Fitting an antibody to a DUF2442 surface

How can an antibody cover exposed hydrophobic side chains while accommodating the acidic groups around them? Nonpolar surfaces favor burial, whereas carboxylates need water or polar partners. That is the problem at this site on a DUF2442 domain-containing protein from the Terrabacteria group. All structures and outcomes here are model predictions, and none comes from an experiment.

Target sequence: MSSSIVHHPNSPPKATSARVSDEHLVVVLADGRELTVPLAWFDWLASAAPAQRVDLEIVEGGHGIWWPSLDDGLSVAGLMGVSEGD

Starting antibody Fv: VH: EVQLVESGGGLVQPGGSLRLSCAASGFYFYLYNIHWVRKAPGKGLEWVARIVVMRGSTRYADSVKGRFTISADTSKNTAYLQMNSLRAEDTAVYYCSRTVFNDFYGIDYWGQGTLVTVSS VL: DIQMTQSPSSLSASVGDRVTITCRASQDISNALAWYQEKPGKAPKLLIYSASTLQSGVPSRFSGSRSGTDFTLTISSLQPEDFATYYCQQYYSKTFTFGQGTKVEIK

A model of the two together, with the target as the first chain:
Amino acid sequence: MSSSIVHHPNSPPKATSARVSDEHLVVVLADGRELTVPLAWFDWLASAAPAQRVDLEIVEGGHGIWWPSLDDGLSVAGLMGVSEGD
Amino acid sequence: EVQLVESGGGLVQPGGSLRLSCAASGFYFYLYNIHWVRKAPGKGLEWVARIVVMRGSTRYADSVKGRFTISADTSKNTAYLQMNSLRAEDTAVYYCSRTVFNDFYGIDYWGQGTLVTVSS
Amino acid sequence: DIQMTQSPSSLSASVGDRVTITCRASQDISNALAWYQEKPGKAPKLLIYSASTLQSGVPSRFSGSRSGTDFTLTISSLQPEDFATYYCQQYYSKTFTFGQGTKVEIK
């Protein structure tokens, strides 16, 4: 039996920073956690030139990560698997 | 509860225009991508357009590029599809739908659809 | 665009039958594939995402699998409410594409 206290904030999660390596996106969350995901999950990002991949900004108060030269981005809630309505 | 409600469909002549609306409620609208997907009589589903609500970034199917424009108004929690230069093959039920910003989880909610008929 | 080739276009089956529908992607799409059920006069309903993950509220008789670029939807024991049209859809790229659909009819 697993018994753990799960704390679900009422607001969407926020990032304070993010970085891109050759194989991963690493997102630092406001609550102190780091989220690491493979770049291969996102074709538009994985296929971009290295200079474009690292050219990112944290947007919308920490709720999004945007790549201006790629005209696309990611939601922090989406990366964590949080969806409203479930 | 999550809701997406389409409106603005109707009968229009070839070459005409219509604007569809998709009123959203029950979620933080700007954290999601909004898509339009259509189903023509006797045919399958066809993706039409997508907007990243947060930044206004858009993508279109080749079949509608230059004729259709997707937009969103976050103050009204509403997405729009402006359809110009309509053709008979644009006749379909048009569905508004959502994905999380990264599109990672498929389309989890669909509206009821609104019928567009392009006929002389 | 990534082409999704779905087969068969239609099939006839009886209640209780095992039904298999396949979908092939024109390139590697990882697990970024969803299956939808559509009934006349109703909006499509998400059944499976990430190739094999069952959406909340969907009966366990539905399952999905992947082998390379080949994806399969299986209904283990067909029920009367399962007579519908099924679509696969890739969401790997920024431009979504659907398979052409498979109509499952009563034999």
């Amino acid at each position: 039996m697993s018994s753990s206290i799960v704390h679900h904030p009422n607001s969407p999660p926020k990032a304070t920073s993010a970085r891109v390596s050759d194989e991963h996106l690493v997102v630092v969350l406001a609550d102190g956690r780091e989220l690491t995901v493979p770049l291969a999950w996102f074709d538009w990002l994985a296929s971009a030139a290295p200079a474009q991949r690292v050219d990112l900004e944290i947007v919308e108060g920490g709720h999004g990560i945007w790549w201006p030269s790629l005209d696309d981005g990611l939601s922090v809630a989406g990366l964590m698997g949080v969806s409203e309505g479930d | 509860e999550v809701q997406l409600v389409e409106s603005g469909g109707g009968l229009v002549q070839p070459g005409g225009s219509l604007r569809l609306s998709c009123a959203a409620s029950g979620f933080y609208f700007y954290l999601y991508n909004i898509h339009w997907v259509r189903k023509a009589p006797g045919k399958g589903l066809e993706w039409v357009a997508r907007i990243v609500v947060m930044r206004g970034s858009t993508r279109y199917a080749d079949s509608v590029k230059g004729r259709f424009t997707i937009s969103a108004d976050t103050s009204k929690n509403t997405a729009y599809l402006q359809m110009n230069s309509l053709r008979a093959e644009d006749t379909a039920v048009y569905y508004c739908s959502r994905t999380v910003f990264n599109d990672f989880y498929g389309i989890d909610y669909w509206g009821q659809g609104t019928l567009v008929t392009v006929s002389s | 665009d990534i082409q999704m080739t779905q087969s068969p276009s239609s099939l006839s089956a009886s209640v209780g039958d095992r039904v298999t529908i396949t979908c092939r992607a024109s390139q590697d799409i990882s697990n970024a594939l969803a299956w939808y059920q559509e009934k006349p006069g109703k909006a499509p309903k998400l059944l499976i995402y990430s190739a094999s993950t069952l959406q909340s509220g969907v009966p366990s008789r539905f399952s999905g699998s992947r082998s390379g670029t080949d994806f399969t939807l299986t209904i283990s024991s067909l029920q009367p409410e399962d007579f519908a049209t099924y679509y696969c859809q890739q969401y790997y790229s920024k431009t979504f594409t659907f398979g052409q659909g498979t109509k499952v009819e009563i034999k």

Antibody residues are marked HC (heavy chain) or LC (light chain), and unmarked residues belong to the target. Numbering runs sequentially along each chain. Each variant is made from, and compared with, the best design so far, called the parent.

What do HC Y28W and LC Y92G do together? The HC tyrosine, in CDR-H1, lies against target P12 and E84 and hydrogen bonds to E84 through its backbone. The LC tyrosine, in CDR-L3, touches D43.

Result: Predicted binding is essentially unchanged, and the parent stays. The tryptophan adds contacts with P9, N10 and S11 but loses the hydrogen bond, while the glycine only grazes D43. Gains and losses may cancel.

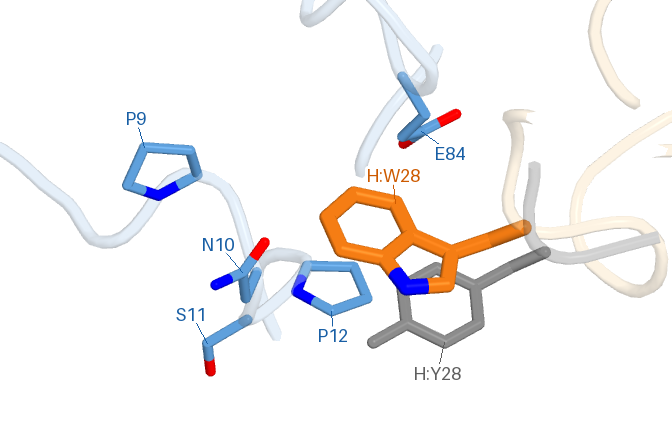
HC Y28W, with the old side chain gray, the new one orange, and target P9, N10, S11, P12 and E84 blue. Each close-up shows one of several predicted models, with close polar atoms joined by dashes; the description keeps to bonds found in a majority of the models.

What follows from HC M54N, where the CDR-H2 methionine rests on target V59, E60 and G64?

Result: The modelled interaction gets much weaker, and the mutation is dropped. The variant cannot be placed reliably, but a short, polar amide is probably a poor substitute for a flexible, nonpolar chain beside V59.

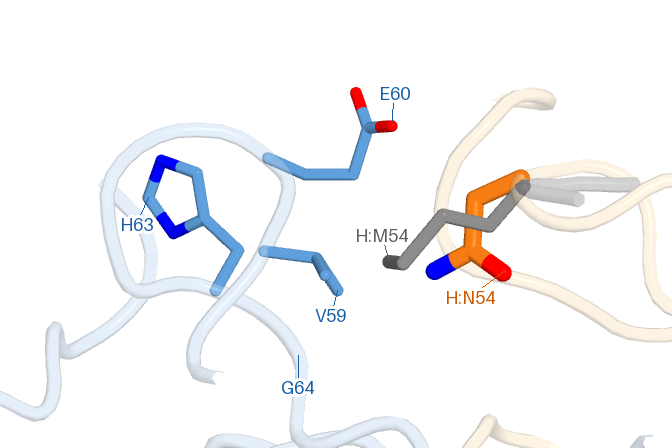
HC M54N laid onto the parent's pose, near target V59, E60, H63 and G64.

How does HC Y32S fare? This CDR-H1 tyrosine leans on target E84 and hydrogen bonds to both its side chain and its backbone.

Result: Serine is predicted to weaken binding, so tyrosine stays. The new geometry is uncertain. Serine keeps a hydroxyl, but presumably lacks the ring's reach and bulk.

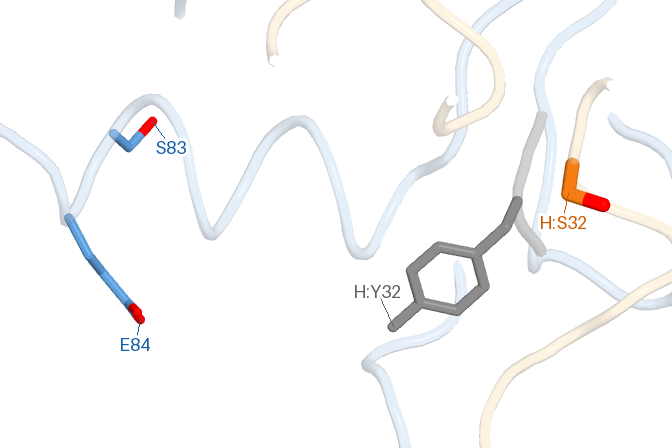
HC Y32S beside target S83 and E84.

What happens when HC Y30F is paired with HC R55V? The CDR-H1 tyrosine touches target E60, while the CDR-H2 arginine forms a salt bridge with E57 and lies against W66.

Result: Predicted binding is improved, and this variant becomes the parent. HC F30 contacts E60 and H63, and HC V55 covers V59 and W66. The antibody shifts, gaining a salt bridge from HC R50 to D71 and losing some CDR-H1 contacts with E84. Nonpolar packing may be worth more here than the E57 salt bridge, though neither mutation can be credited alone.

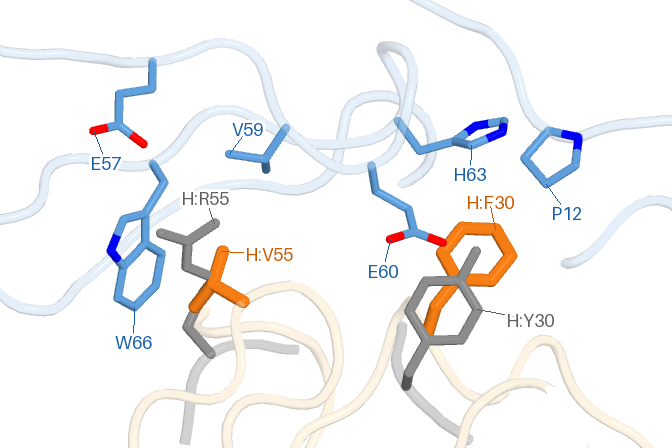
HC Y30F and HC R55V among target P12, E57, V59, E60, H63 and W66.

What about HC R50L with HC D108F? The CDR-H2 arginine now pairs with target D71, and the CDR-H3 aspartate has no lasting target contact.

Result: The pair is expected to hurt binding badly and is discarded. The pose moves, HC F108 meets E84, and HC L50 makes no steady contact. Losing the salt bridge may be costly, or either mutation may disturb the support for the loops.

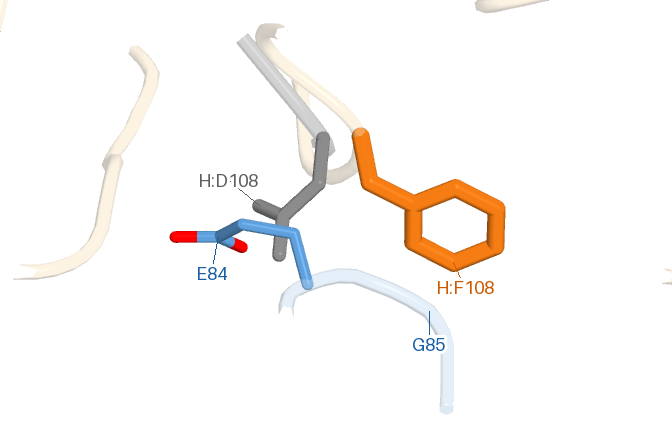
HC D108F near target E84 and G85, with the parent laid onto the variant's pose.

What is the effect of HC F104P and HC Y105R? Neither of these CDR-H3 aromatics consistently touches the target in the parent.

Result: The modelled interaction is about as strong as before, and neither mutation is kept. The replacements also lack steady contacts, which may explain the tolerance, although nearby HC N102 gains a hydrogen bond to S75.

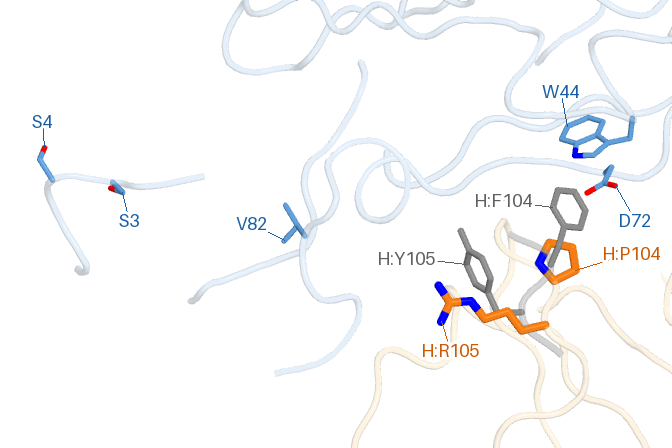
HC F104P and HC Y105R with target S3, S4, W44, D72 and V82.

How does the interface respond to HC S57R? The CDR-H2 serine sits against target W66 and hydrogen bonds to D71.

Result: Predicted binding is sharply reduced, and the parent stands. No dependable pose emerges. Arginine could in principle pair with D71, but it is probably too large for this space.

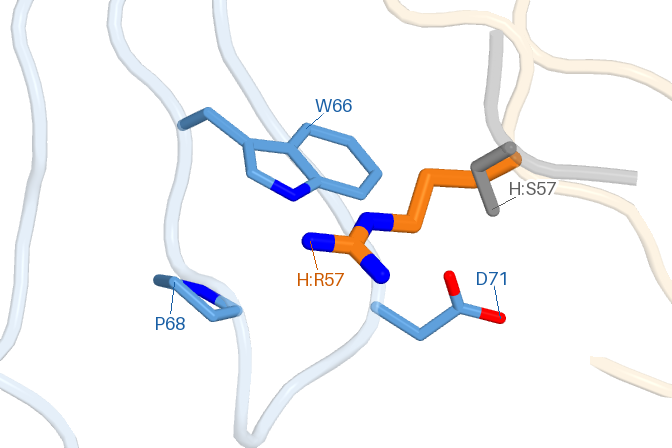
HC S57R beside target W66, P68 and D71.

What comes of HC N102D and HC D108R, both in CDR-H3? The asparagine only brushes target W44, D72 and G73, and the aspartate has no stable target partner.

Result: The variant roughly ties with the parent in silico and is set aside. In a shifted pose, HC D102 contacts L74 and hydrogen bonds to S75, HC R108 bonds to the backbone of E84, and HC R98 forms a salt bridge with E84. These polar contacts may only repay the cost of shedding water.

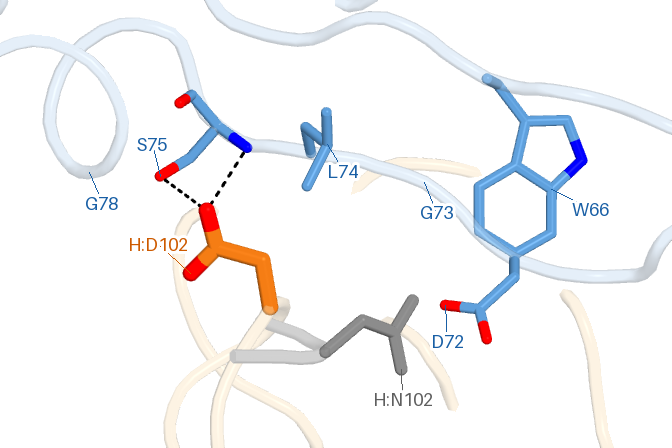
HC N102D with target W66, D72, G73, L74, S75 and G78.

What do HC L31M and LC Q55R change? The CDR-H1 leucine skims target H63, S75 and A77, while the CDR-L2 glutamine has no regular target contact.

Result: Together they are predicted to weaken binding, and both are dropped. The methionine lies against P12 and E84, and the arginine finds no steady partner. These contacts do not explain the loss.

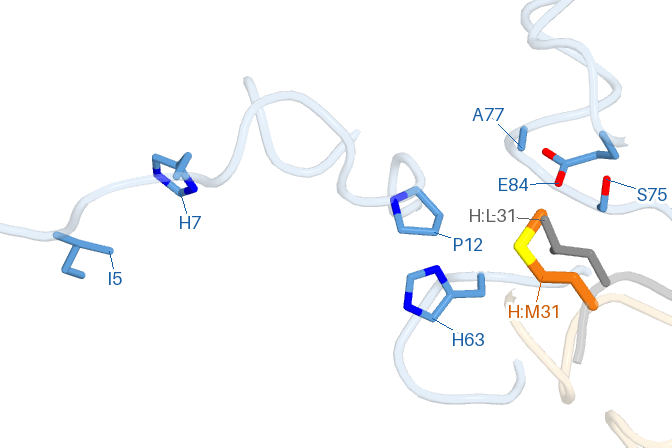
HC L31M near target P12, H63, S75, A77 and E84.

How does HC Y28W behave alongside HC F101L? The tyrosine now touches target P12, and the CDR-H3 phenylalanine spans W66, G73, L74 and S75.

Result: The modelled interaction gets stronger, and both mutations enter the parent. HC W28 spreads over S11, P12, A77, V82, S83 and E84, while HC L101 keeps only G73 and L74. Broader coverage by the indole or an easier fit for leucine could be responsible.

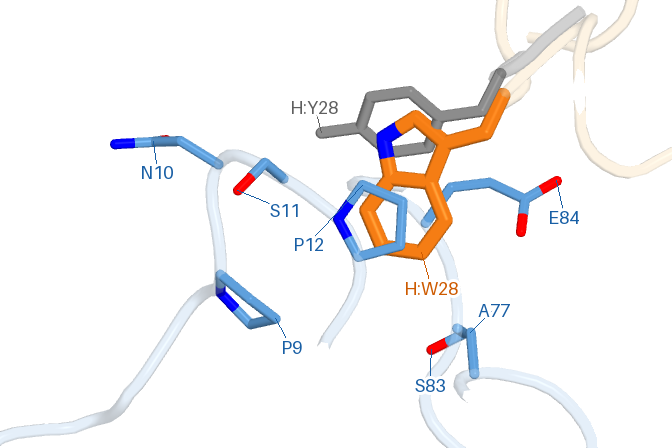
HC Y28W among target P9, N10, S11, P12, A77, S83 and E84.

What happens with HC V55P, where the CDR-H2 valine covers target V59 and W66?

Result: Proline is expected to hurt binding severely, so valine remains. The variant's placement is unresolved. Proline is also nonpolar, but it restricts the backbone and removes an amide hydrogen, which may distort the loop.

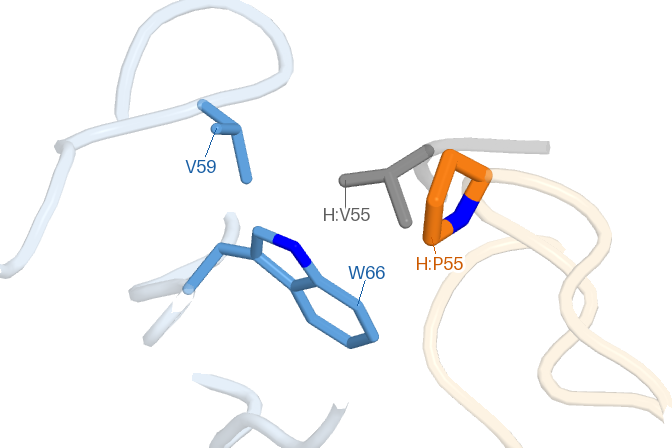
HC V55P beside target V59 and W66.

What does HC N102I do? The CDR-H3 asparagine makes only glancing contact with target F42, W44, D72, G73 and L74.

Result: Isoleucine is predicted to strengthen binding and is carried forward. It nestles against F42, L74, G78 and L79, a hydrophobic patch that likely suits a branched hydrocarbon better than an amide. HC L101 gains a backbone-to-backbone hydrogen bond with S75 and HC F104 meets W41, while HC W28 leaves A77, V82 and S83.

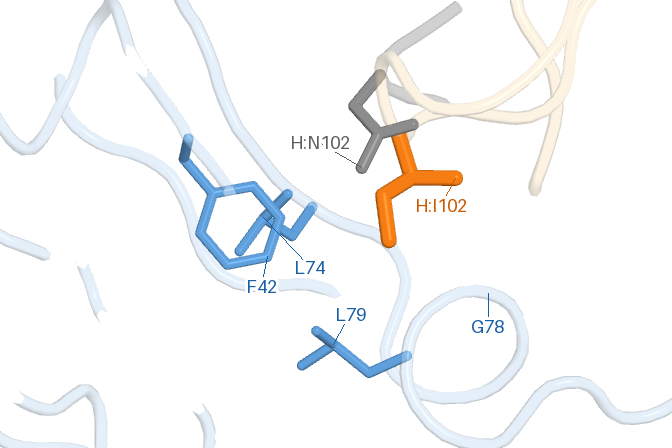
HC N102I with target F42, L74, G78 and L79, the earlier antibody laid onto the new pose.

What about LC A32H, at a CDR-L1 alanine with no persistent target contact?

Result: This variant outperforms the parent in silico and replaces it. The histidine makes no steady target contact either, so the contacts leave the gain unexplained.

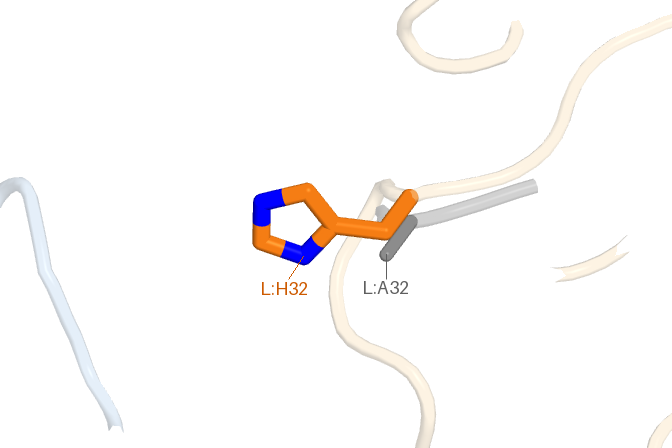
LC A32H, with no target residue close enough to be drawn.

How do HC I102N and LC S30N fare together? The isoleucine sits against target F42, L74, G78 and L79, and the CDR-L1 serine just reaches D43.

Result: Predicted binding is greatly reduced, and the parent is retained. HC N102 keeps L74 and G78 and hydrogen bonds to the S75 backbone, but loses F42 and L79. LC N30 hydrogen bonds to D43, while CDR-H1 loses contacts with E84 and H63. Given the result for HC N102I alone, lost hydrophobic packing is a likely cause, though the LC mutation may contribute.

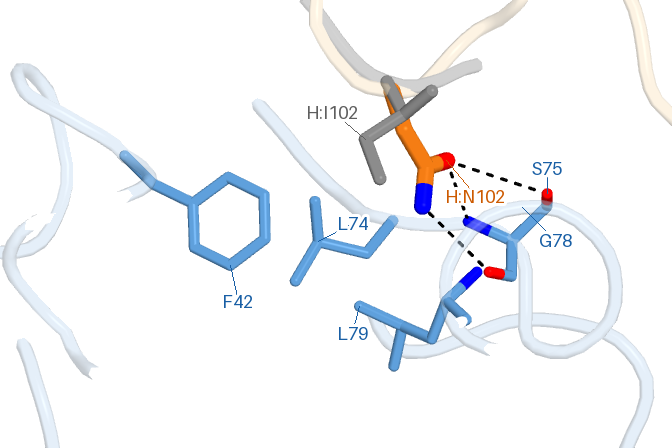
HC I102N with target F42, L74, S75, G78 and L79.

What follows from the reversal HC W28Y? The tryptophan now rests on target P12 and E84, hydrogen bonding to E84 through both backbone and side chain.

Result: Predicted binding is about the same, and tryptophan stays. Tyrosine still covers P12 and E84, and hydrogen bonds to the backbone of N10 instead. Either ring seems to serve, which suggests that HC F101L mattered more in the earlier pairing.

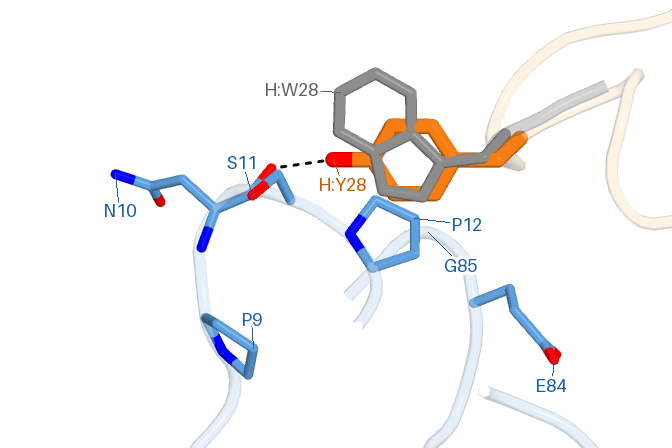
HC W28Y near target P9, N10, S11, P12, E84 and G85.

What is the effect of HC Y32W, where the CDR-H1 tyrosine hydrogen bonds to target E84?

Result: The modelled interaction changes little in strength, and the mutation is not adopted. Tryptophan has no steady target contact, and HC F27 and HC W28 each lose an interaction with E84. Since serine here is predicted to hurt, aromatic bulk may matter more than the hydrogen bond, perhaps by supporting the loop.

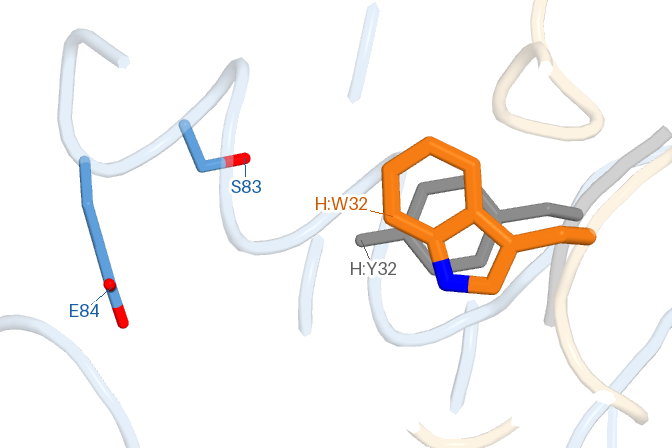
HC Y32W beside target S83 and E84.

The best design overall is the parent established by LC A32H, which also carries HC Y28W, HC Y30F, HC R55V, HC F101L and HC N102I. It far outperforms the starting antibody in silico, and its interface is predicted with confidence.

Final sequences: VH: EVQLVESGGGLVQPGGSLRLSCAASGFWFFLYNIHWVRKAPGKGLEWVARIVVMVGSTRYADSVKGRFTISADTSKNTAYLQMNSLRAEDTAVYYCSRTVLIDFYGIDYWGQGTLVTVSS VL: DIQMTQSPSSLSASVGDRVTITCRASQDISNHLAWYQEKPGKAPKLLIYSASTLQSGVPSRFSGSRSGTDFTLTISSLQPEDFATYYCQQYYSKTFTFGQGTKVEIK

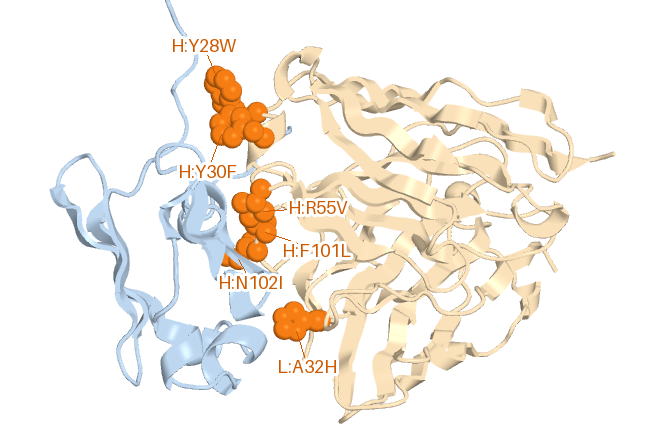
The whole final complex, with the target pale blue, the antibody pale orange and side chains that differ from the start as orange spheres.

What does this target want from a binder? The predictions favor nonpolar side chains over its hydrophobic surfaces. The clearest case is isoleucine at HC 102, against target F42, L74 and L79, with leucine beside it at HC 101. In CDR-H2, they favor methionine at HC 54 and a design with valine at HC 55, together covering V59 and W66. In CDR-H1, they favor aromatic rings at HC 28, HC 30 and HC 32, near P12, H63 and E84, with either tyrosine or tryptophan serving at HC 28 and HC 32. Histidine at LC 32 is favored for no evident reason.

The acidic groups keep polar partners in the modelled complex: small HC S57 and cationic HC R59 at D71, and LC K94 at D72. Extra hydrogen bonds, however, are no guarantee of better predicted binding. The predictions argue against asparagine at HC 54 or HC 102, serine at HC 32, proline at HC 55, arginine at HC 57, and the pairings of HC R50L with HC D108F and HC L31M with LC Q55R.